A tyrosine on a short, arginine-rich helix, next to strands bearing hydrophobic side chains, marks this site on the DNA-directed RNA polymerase subunit beta of Nocardia panacis. The sequence used here may be just one domain of the protein.

Target: METKADPADTSEARYTHYRNVFGLPATLDFGTGRITVRTSPSLGAVVMPADLGEWVRAHLTRASGGCPPIMCDPVSGRWTALVCPDTGRPDRDLYRKLGRLGVALIGVGLDVDLPTPALAGVEHRGWVVEPCEDAALPPWVVVSAAIGACVVRMALDA

Starting design, a 91-residue minibinder: MSREERILERRLRILDDQEKKVKAYFKENGLDDAEKLYKDLDDARKALEEAIKKDDEKLFIKARDTYFDKNPDAAVPIYEWFSILFYLVFR

Here is the predicted structure of the unmutated complex.
């Protein structure tokens, strides 16, 4: 639940928190207040439609490995899970299969926006699942396997 | 300029920028004389533009799959390119 605007809740404060508490390699654009993380061999992203994302969140929350950090774009409604790519690039089959579900797999060299304090009248990302202090990001094979399991279950519920 | 027009303009710029990256990849990897690859990319570009104008993710996915059906041996970076484009447009 959001409280009244906190003058200490600034992009600079969140940037510091992302770097120092969550260990995310965030960059702050001082001119805009945007906070981004660049994907790398140790940090990637899986972007999903919200309905699939909710099933995946529920599935992974019950799993022994836990749920990755997940954020939501309020305009598109898409959910983005942060992951650690564990062995280089996904193969063609994975891109093709997951892409048919509207899932984007984001590997090395792309900036991904992180949640920032709201500006008046400006839409912004929020956390669906907050990062944990110093927690390792799960490998994306964990998330892709969860997607596969959830798609079967979603089809049975239809 | 309306909000919808600004979003569309931004998304079409993203498409243009990403198309340039694919063409640069073709050139860097000695594929710039592969007439079929450029033809199929041009066809995909037109279909992707229609999908973006209609704000239609299913049309986007169809355009992507049409390209992959015609080019099953496309390099993994091309598959990644479509994934990145989808993200940038619809995120």
């Amino acid at each position: 639940m959001e409280t009244k605007a906190d003058p200490a809740d600034t992009s600079e404060a969140r940037y510091t928190h992302y770097r120092n508490v969550f260990g995310l390699p965030a960059t702050l654009d001082f001119g805009t207040g945007r906070i981004t993380v660049r994907t790398s061999p140790s940090l990637g992203a899986v972007v999903m439609p919200a309905d699939l994302g909710e099933w995946v969140r529920a599935h992974l929350t019950r799993a022994s490995g836990g749920c990755p950090p997940i954020m939501c774009d309020p305009v598109s409604g898409r959910w983005t899970a942060l992951v650690c790519p564990d062995t280089g690039r996904p193969d063609r089959d994975l891109y093709r299969k997951l892409g048919r579900l509207g899932v984007a797999l984001i590997g090395v060299g792309l900036d991904v926006d992180l949640p920032t304090p709201a500006l008046a009248g400006v839409e912004h990302r929020g956390w669906v699942v907050e990062p944990c202090e110093d927690a390792a990001l799960p490998p994306w094979v964990v998330v892709s396997a969860a997607i596969g399991a959830c798609v079967v279950r979603m089809a049975l519920d239809a | 300029m309306s909000r919808e027009e600004r979003i569309l303009e931004r998304r079409l710029r993203i498409l243009d920028d990403q198309e340039k990256k694919v063409k640069a990849y073709f050139k860097e990897n000695g594929l710039d004389d592969a007439e079929k690859l450029y033809k199929d990319l041009d066809d995909a570009r037109k279909a992707l533009e229609e999908a973006i104008k209609k704000d239609d993710e299913k049309l986007f996915i169809k355009a992507r799959d049409t390209y992959f059906d015609k080019n099953p041996d496309a390099a993994v970076p091309i598959y990644e390119w479509f994934s990145i484009l989808f993200y940038l447009v619809f995120r």

All structures and effects on binding come from computer prediction, and none has been measured.

The tyrosine is the target's Tyr95, flanked on its helix by Arg92, Arg96 and Arg100. The binder faces the site mainly with helices 3 and 4. Each replacement is made in the working design, the best binder so far, and judged against it.

Problem: What does F86A, in helix 4 of the starting design, do?

Solution: It gives a far poorer predicted binder. Phe86 lies against the target's Arg78 and Gly102, whereas the alanine variant cannot be docked reliably. A methyl group probably leaves bare the surface that the ring covers.

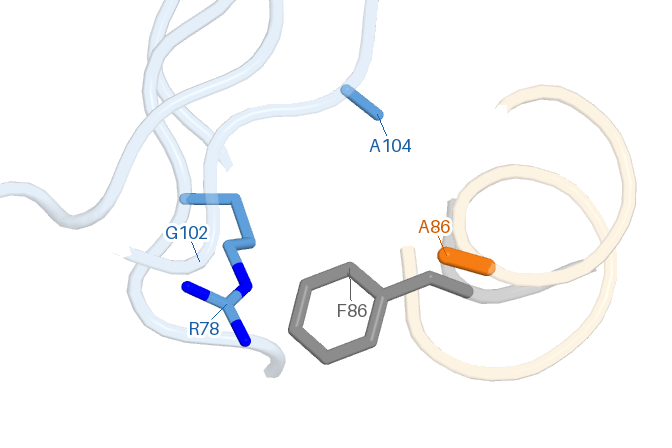
F86A beside target Arg78, Gly102 and Ala104, with the old side chain gray, the new one orange and target residues blue. These views use one predicted model apiece and draw its polar contacts as dashes; a bond that most other predictions lack is treated as absent in the text.

Problem: How does the neighbouring replacement Y87L fare?

Solution: The modelled interface deteriorates sharply. Tyr87 spans the target's Val47, Ile106 and Leu110, and with leucine the binder's position becomes uncertain. Leucine is hydrophobic too, but may be too short to bridge this patch.

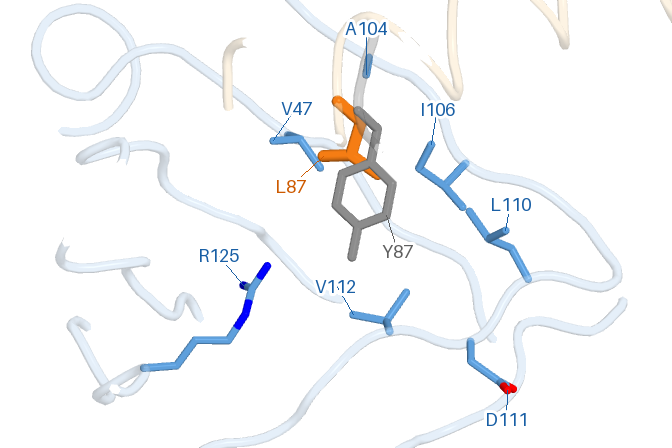
Y87L overlaid on the earlier pose, near target Val47, Ile106 and Leu110.

Problem: What follows from F68K in helix 3?

Solution: This design is predicted to bind much more weakly. Phe68 rests on the target's Arg96, and no dependable complex emerges with lysine. An aromatic face suits arginine, whereas another positive charge probably repels it.

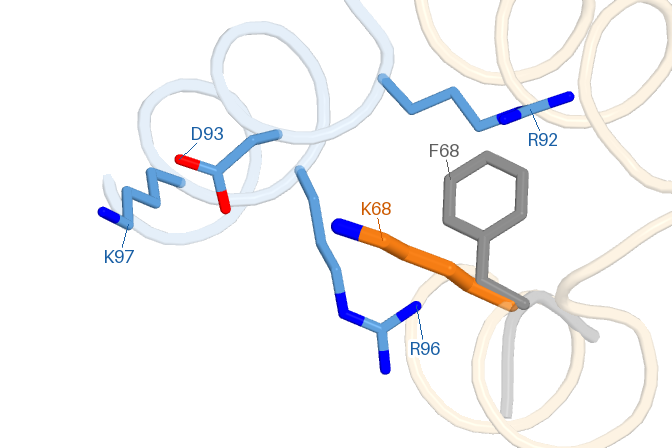
F68K overlaid on the earlier pose, near target Arg92 and Arg96.

Problem: What is the effect of S83N in helix 4?

Solution: The modelled interface improves, and this becomes the working design. Ser83 touches the target's Tyr95 and hydrogen-bonds to the backbone of Leu105. Asn83 does the same while also packing against Ala104 and Leu105, so it seems to fill the space better. In helix 3, the binder's Asp65 gains a salt bridge to target Arg96, and its Arg64 no longer sits close to the like charge of target Arg100.

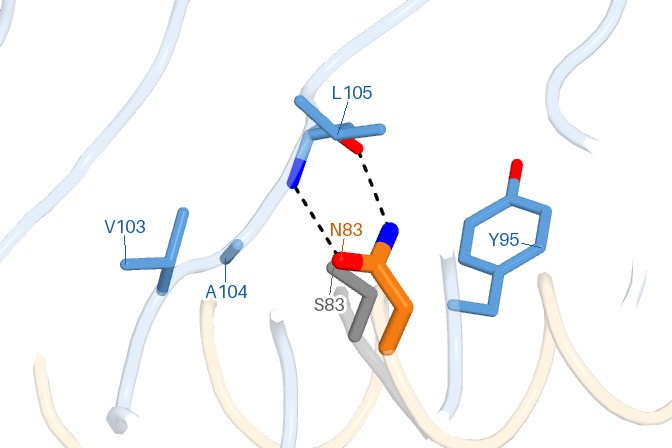
S83N with target Tyr95, Ala104 and Leu105.

Problem: With Asn83 in place, how does F90K, late in helix 4, compare?

Solution: It scores far below the working design. Phe90 only grazes the target's Ser76 and Arg78, yet the lysine variant has no trustworthy placement. Adding positive charge near Arg78 is a plausible cause.

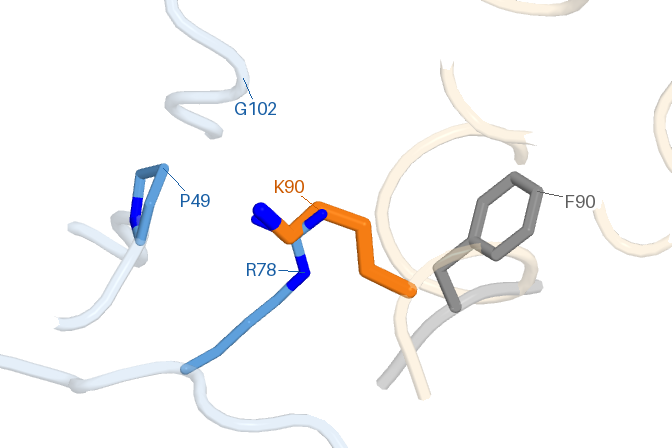
F90K overlaid on the earlier pose, near target Pro49, Arg78 and Gly102.

Problem: What happens with Y87P?

Solution: The design is expected to be a much weaker binder. Tyr87 now covers the target's Val47 and Ile106 and hydrogen-bonds to the backbone of Asp111. With proline, the binding mode is unresolved. Like leucine, proline lacks tyrosine's reach and hydroxyl, and it may also distort helix 4.

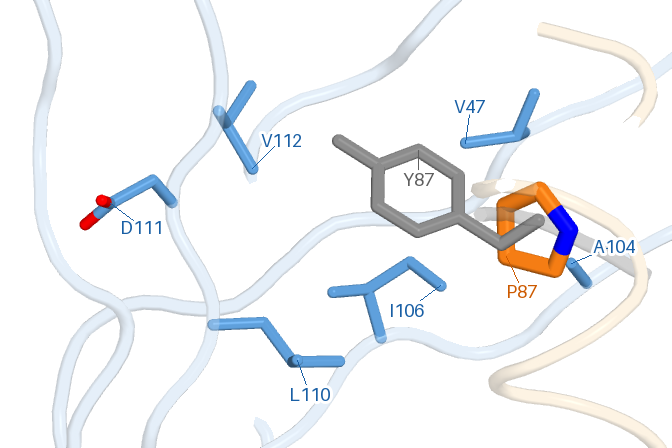
Y87P overlaid on the earlier pose, near target Val47, Ile106 and Asp111.

Problem: How does F68K behave in the presence of Asn83?

Solution: It is again a far poorer predicted binder. Phe68 here both packs against the target's Arg96 and shares a backbone hydrogen bond with it. The lysine variant cannot be placed reliably, consistent with the same charge repulsion.

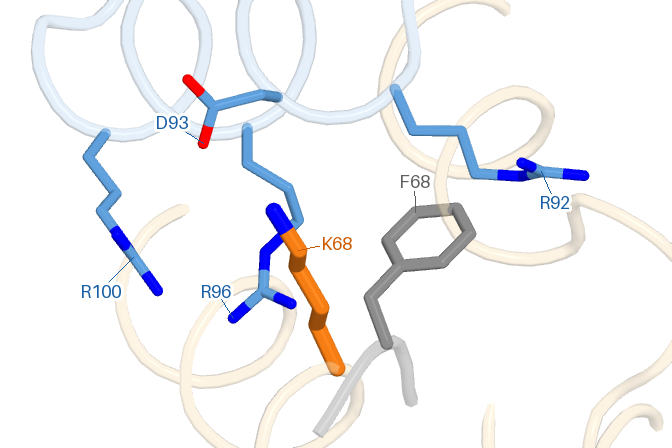
F68K overlaid on the earlier pose, near target Arg92, Arg96 and Arg100.

Problem: What does A74E, in the loop between helices 3 and 4, do?

Solution: The modelled interface deteriorates greatly. Ala74 hydrogen-bonds through its backbone to the target's Arg92, while glutamate leaves the complex ill-defined. The charges look complementary, so the contacts offer no clear explanation, though the loop may need a small residue.

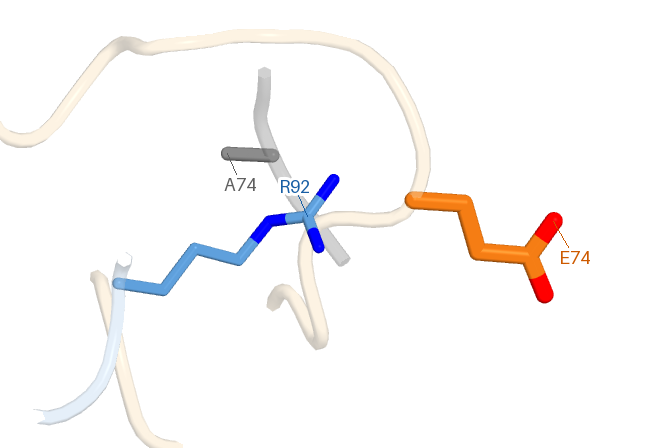
A74E overlaid on the earlier pose, beside target Arg92.

Problem: How does N83Y compare with the working design?

Solution: It scores far lower. Asn83 fits against the target's Tyr95, Ala104 and Leu105, and tyrosine yields no credible arrangement. A space that accepts serine and asparagine is probably too tight for a large ring.

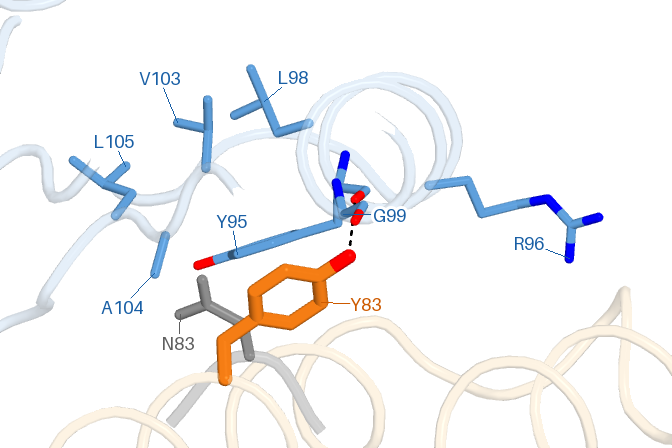
N83Y among target Tyr95, Gly99, Ala104 and Leu105.

Problem: What comes of R11K in helix 1?

Solution: It is a better predicted binder and becomes the working design. Neither Arg11 nor Lys11 touches the target consistently, and elsewhere the binder's Arg64 merely stops packing on target Gly99. The contacts do not explain the gain.

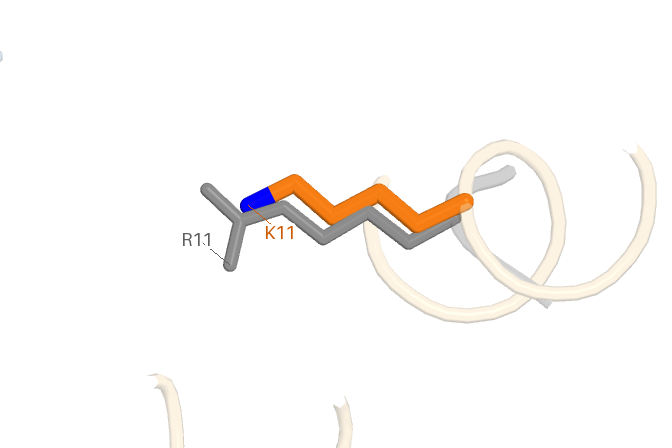
R11K, with no target residue near enough to be drawn.

Problem: With Asn83 and Lys11 carried forward, what does I61V in helix 3 do?

Solution: This design is predicted to bind more weakly. Ile61 and Val61 each lean on the target's Arg100, but valine, one carbon smaller, presumably covers less of it.

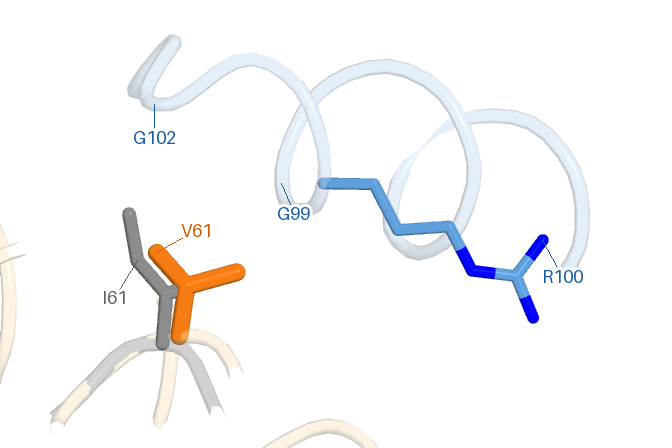
I61V with target Gly99, Arg100 and Gly102.

Problem: What is the effect of Y79F in helix 4?

Solution: The result is expected to be a far weaker binder. Tyr79 nestles against the target's Arg92, Tyr95 and Arg96, and phenylalanine gives no convincing complex. Only the hydroxyl is removed, so its polarity may matter, although no specific hydrogen bond accounts for the loss.

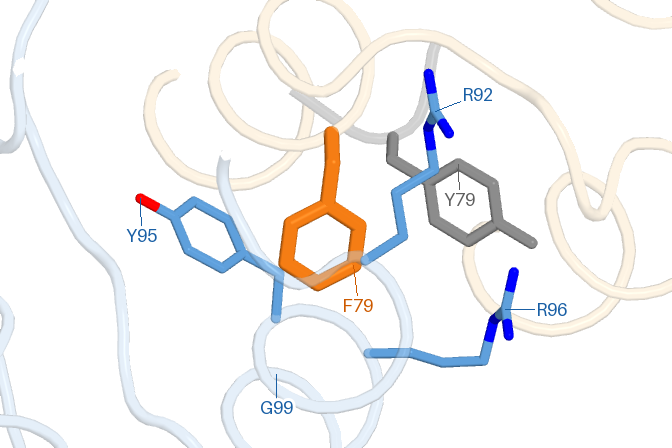
Y79F with target Arg92, Tyr95 and Arg96.

Problem: How does F90H fare?

Solution: It scores about level with the working design and is not adopted. His90 brushes the target's Ser76 and Arg78 just as Phe90 does. Unlike lysine, histidine is a mostly uncharged ring, which may be why it is tolerated.

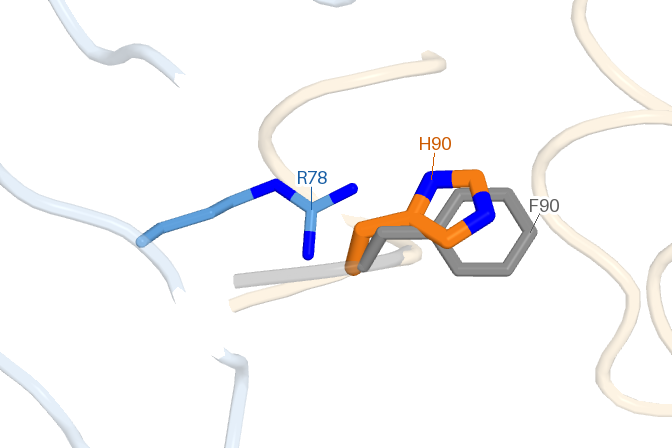
F90H beside target Arg78.

Problem: What follows from E80H in helix 4?

Solution: The modelled interface deteriorates severely. Glu80 forms a salt bridge with the target's Arg89 and lies against Tyr95. The histidine variant finds no dependable fit, probably for want of the negative charge.

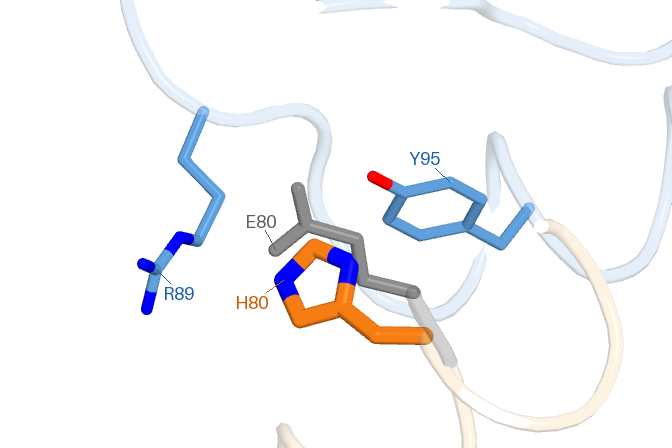
E80H overlaid on the earlier pose, near target Arg89 and Tyr95.

Problem: What does V76A, early in helix 4, do?

Solution: It makes a much poorer predicted binder. Val76 presses against the target's Arg89, and with alanine the docking becomes unreliable. Valine's extra methyl groups likely supply packing that alanine cannot.

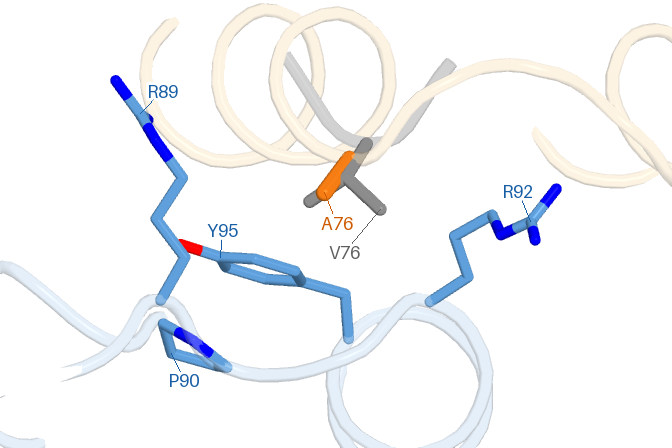
V76A with target Arg89, Pro90, Arg92 and Tyr95.

Problem: How does E80Q compare?

Solution: It scores far below the working design, with no settled binding mode. Glutamine has nearly the shape of Glu80 but cannot form its salt bridge to target Arg89. Together with the histidine result, this points to the charge as the needed feature.

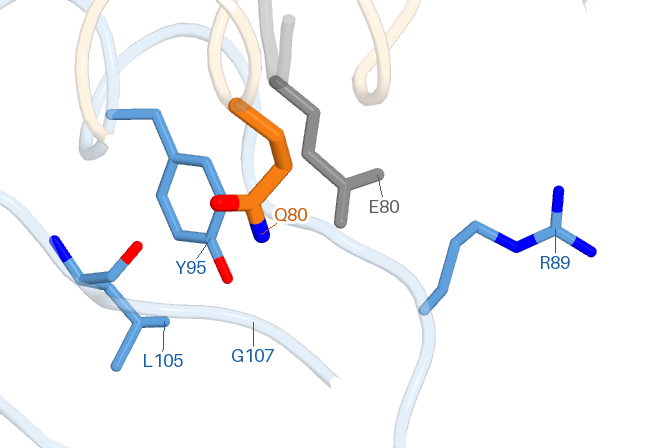
E80Q with target Arg89 and Tyr95.

Problem: What happens with D65I in helix 3?

Solution: The design is predicted to bind far more weakly. Asp65 forms salt bridges with the target's Arg96 and Arg100 and packs on the latter, while Ile65 retains only the packing. The binder's Phe68 also stops packing on Arg96. New contacts from binder Arg64 to target Gly99 and binder Val76 to target Tyr95 apparently cannot offset the lost charge pairing.

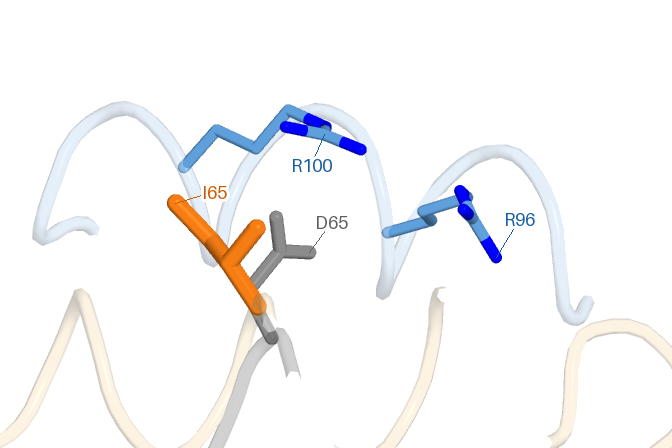
D65I with target Arg96 and Arg100.

Problem: What is the effect of I61L?

Solution: The modelled interface deteriorates a great deal. Ile61 rests on the target's Arg100, but Leu61 only skims Gly99. Elsewhere in the binder, Asp65 loses its salt bridge and Phe68 its packing with target Arg96, and Ala74 loses its hydrogen bond to target Arg92. Since valine costs less, branching next to the backbone seems to help seat helix 3.

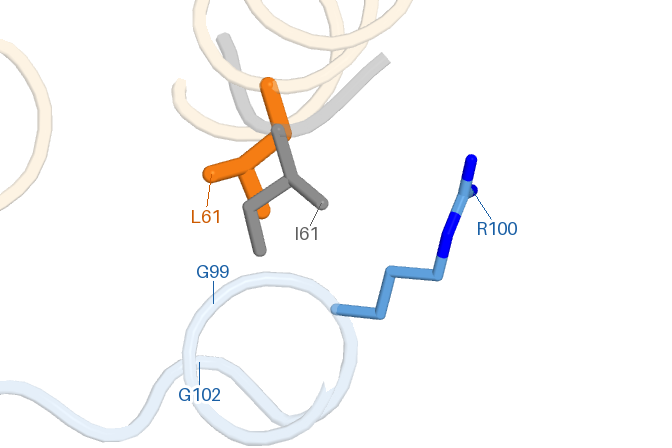
I61L with target Gly99, Arg100 and Gly102.

The best design overall carries S83N and R11K. It is a far better predicted binder than the start, and its interface is modelled with confidence.

Final design: MSREERILERKLRILDDQEKKVKAYFKENGLDDAEKLYKDLDDARKALEEAIKKDDEKLFIKARDTYFDKNPDAAVPIYEWFNILFYLVFR

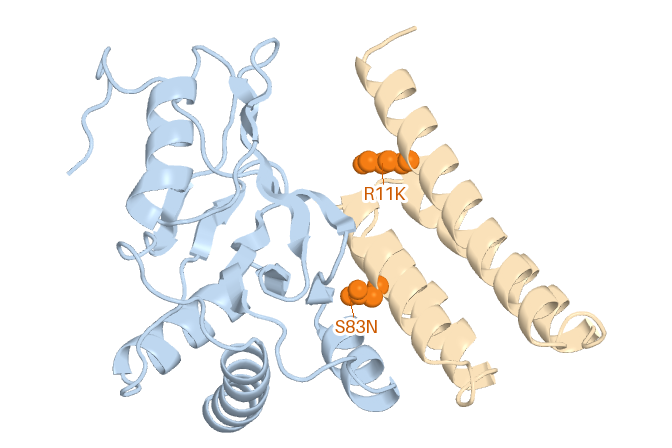
The final complex, with the target pale blue, the binder pale orange and the side chains that differ from the start as orange spheres.

The predictions favor a binder that meets this target's arginines with both negative charge and close packing. Binder Asp65 pairs with target Arg96 and Arg100, and binder Glu80 with target Arg89. Packing against the arginines comes from isoleucine at binder position 61, valine at 76, phenylalanine at 68 and 86, and tyrosine, hydroxyl included, at 79.

Along the target's strands, the models prefer a long aromatic side chain, tyrosine, at binder position 87, and a compact polar one, asparagine, at 83, where it reaches the backbone of target Leu105. Position 90 accepts phenylalanine or histidine, and lysine at 11 is favored for reasons the interface does not reveal.

The changes to avoid, by these predictions, are lysine at 68 or 90, loss of the acid at 65 or 80, glutamate in place of Ala74, a bulky ring at 83, leucine at 61, and smaller side chains at 61, 76, 86 or 87.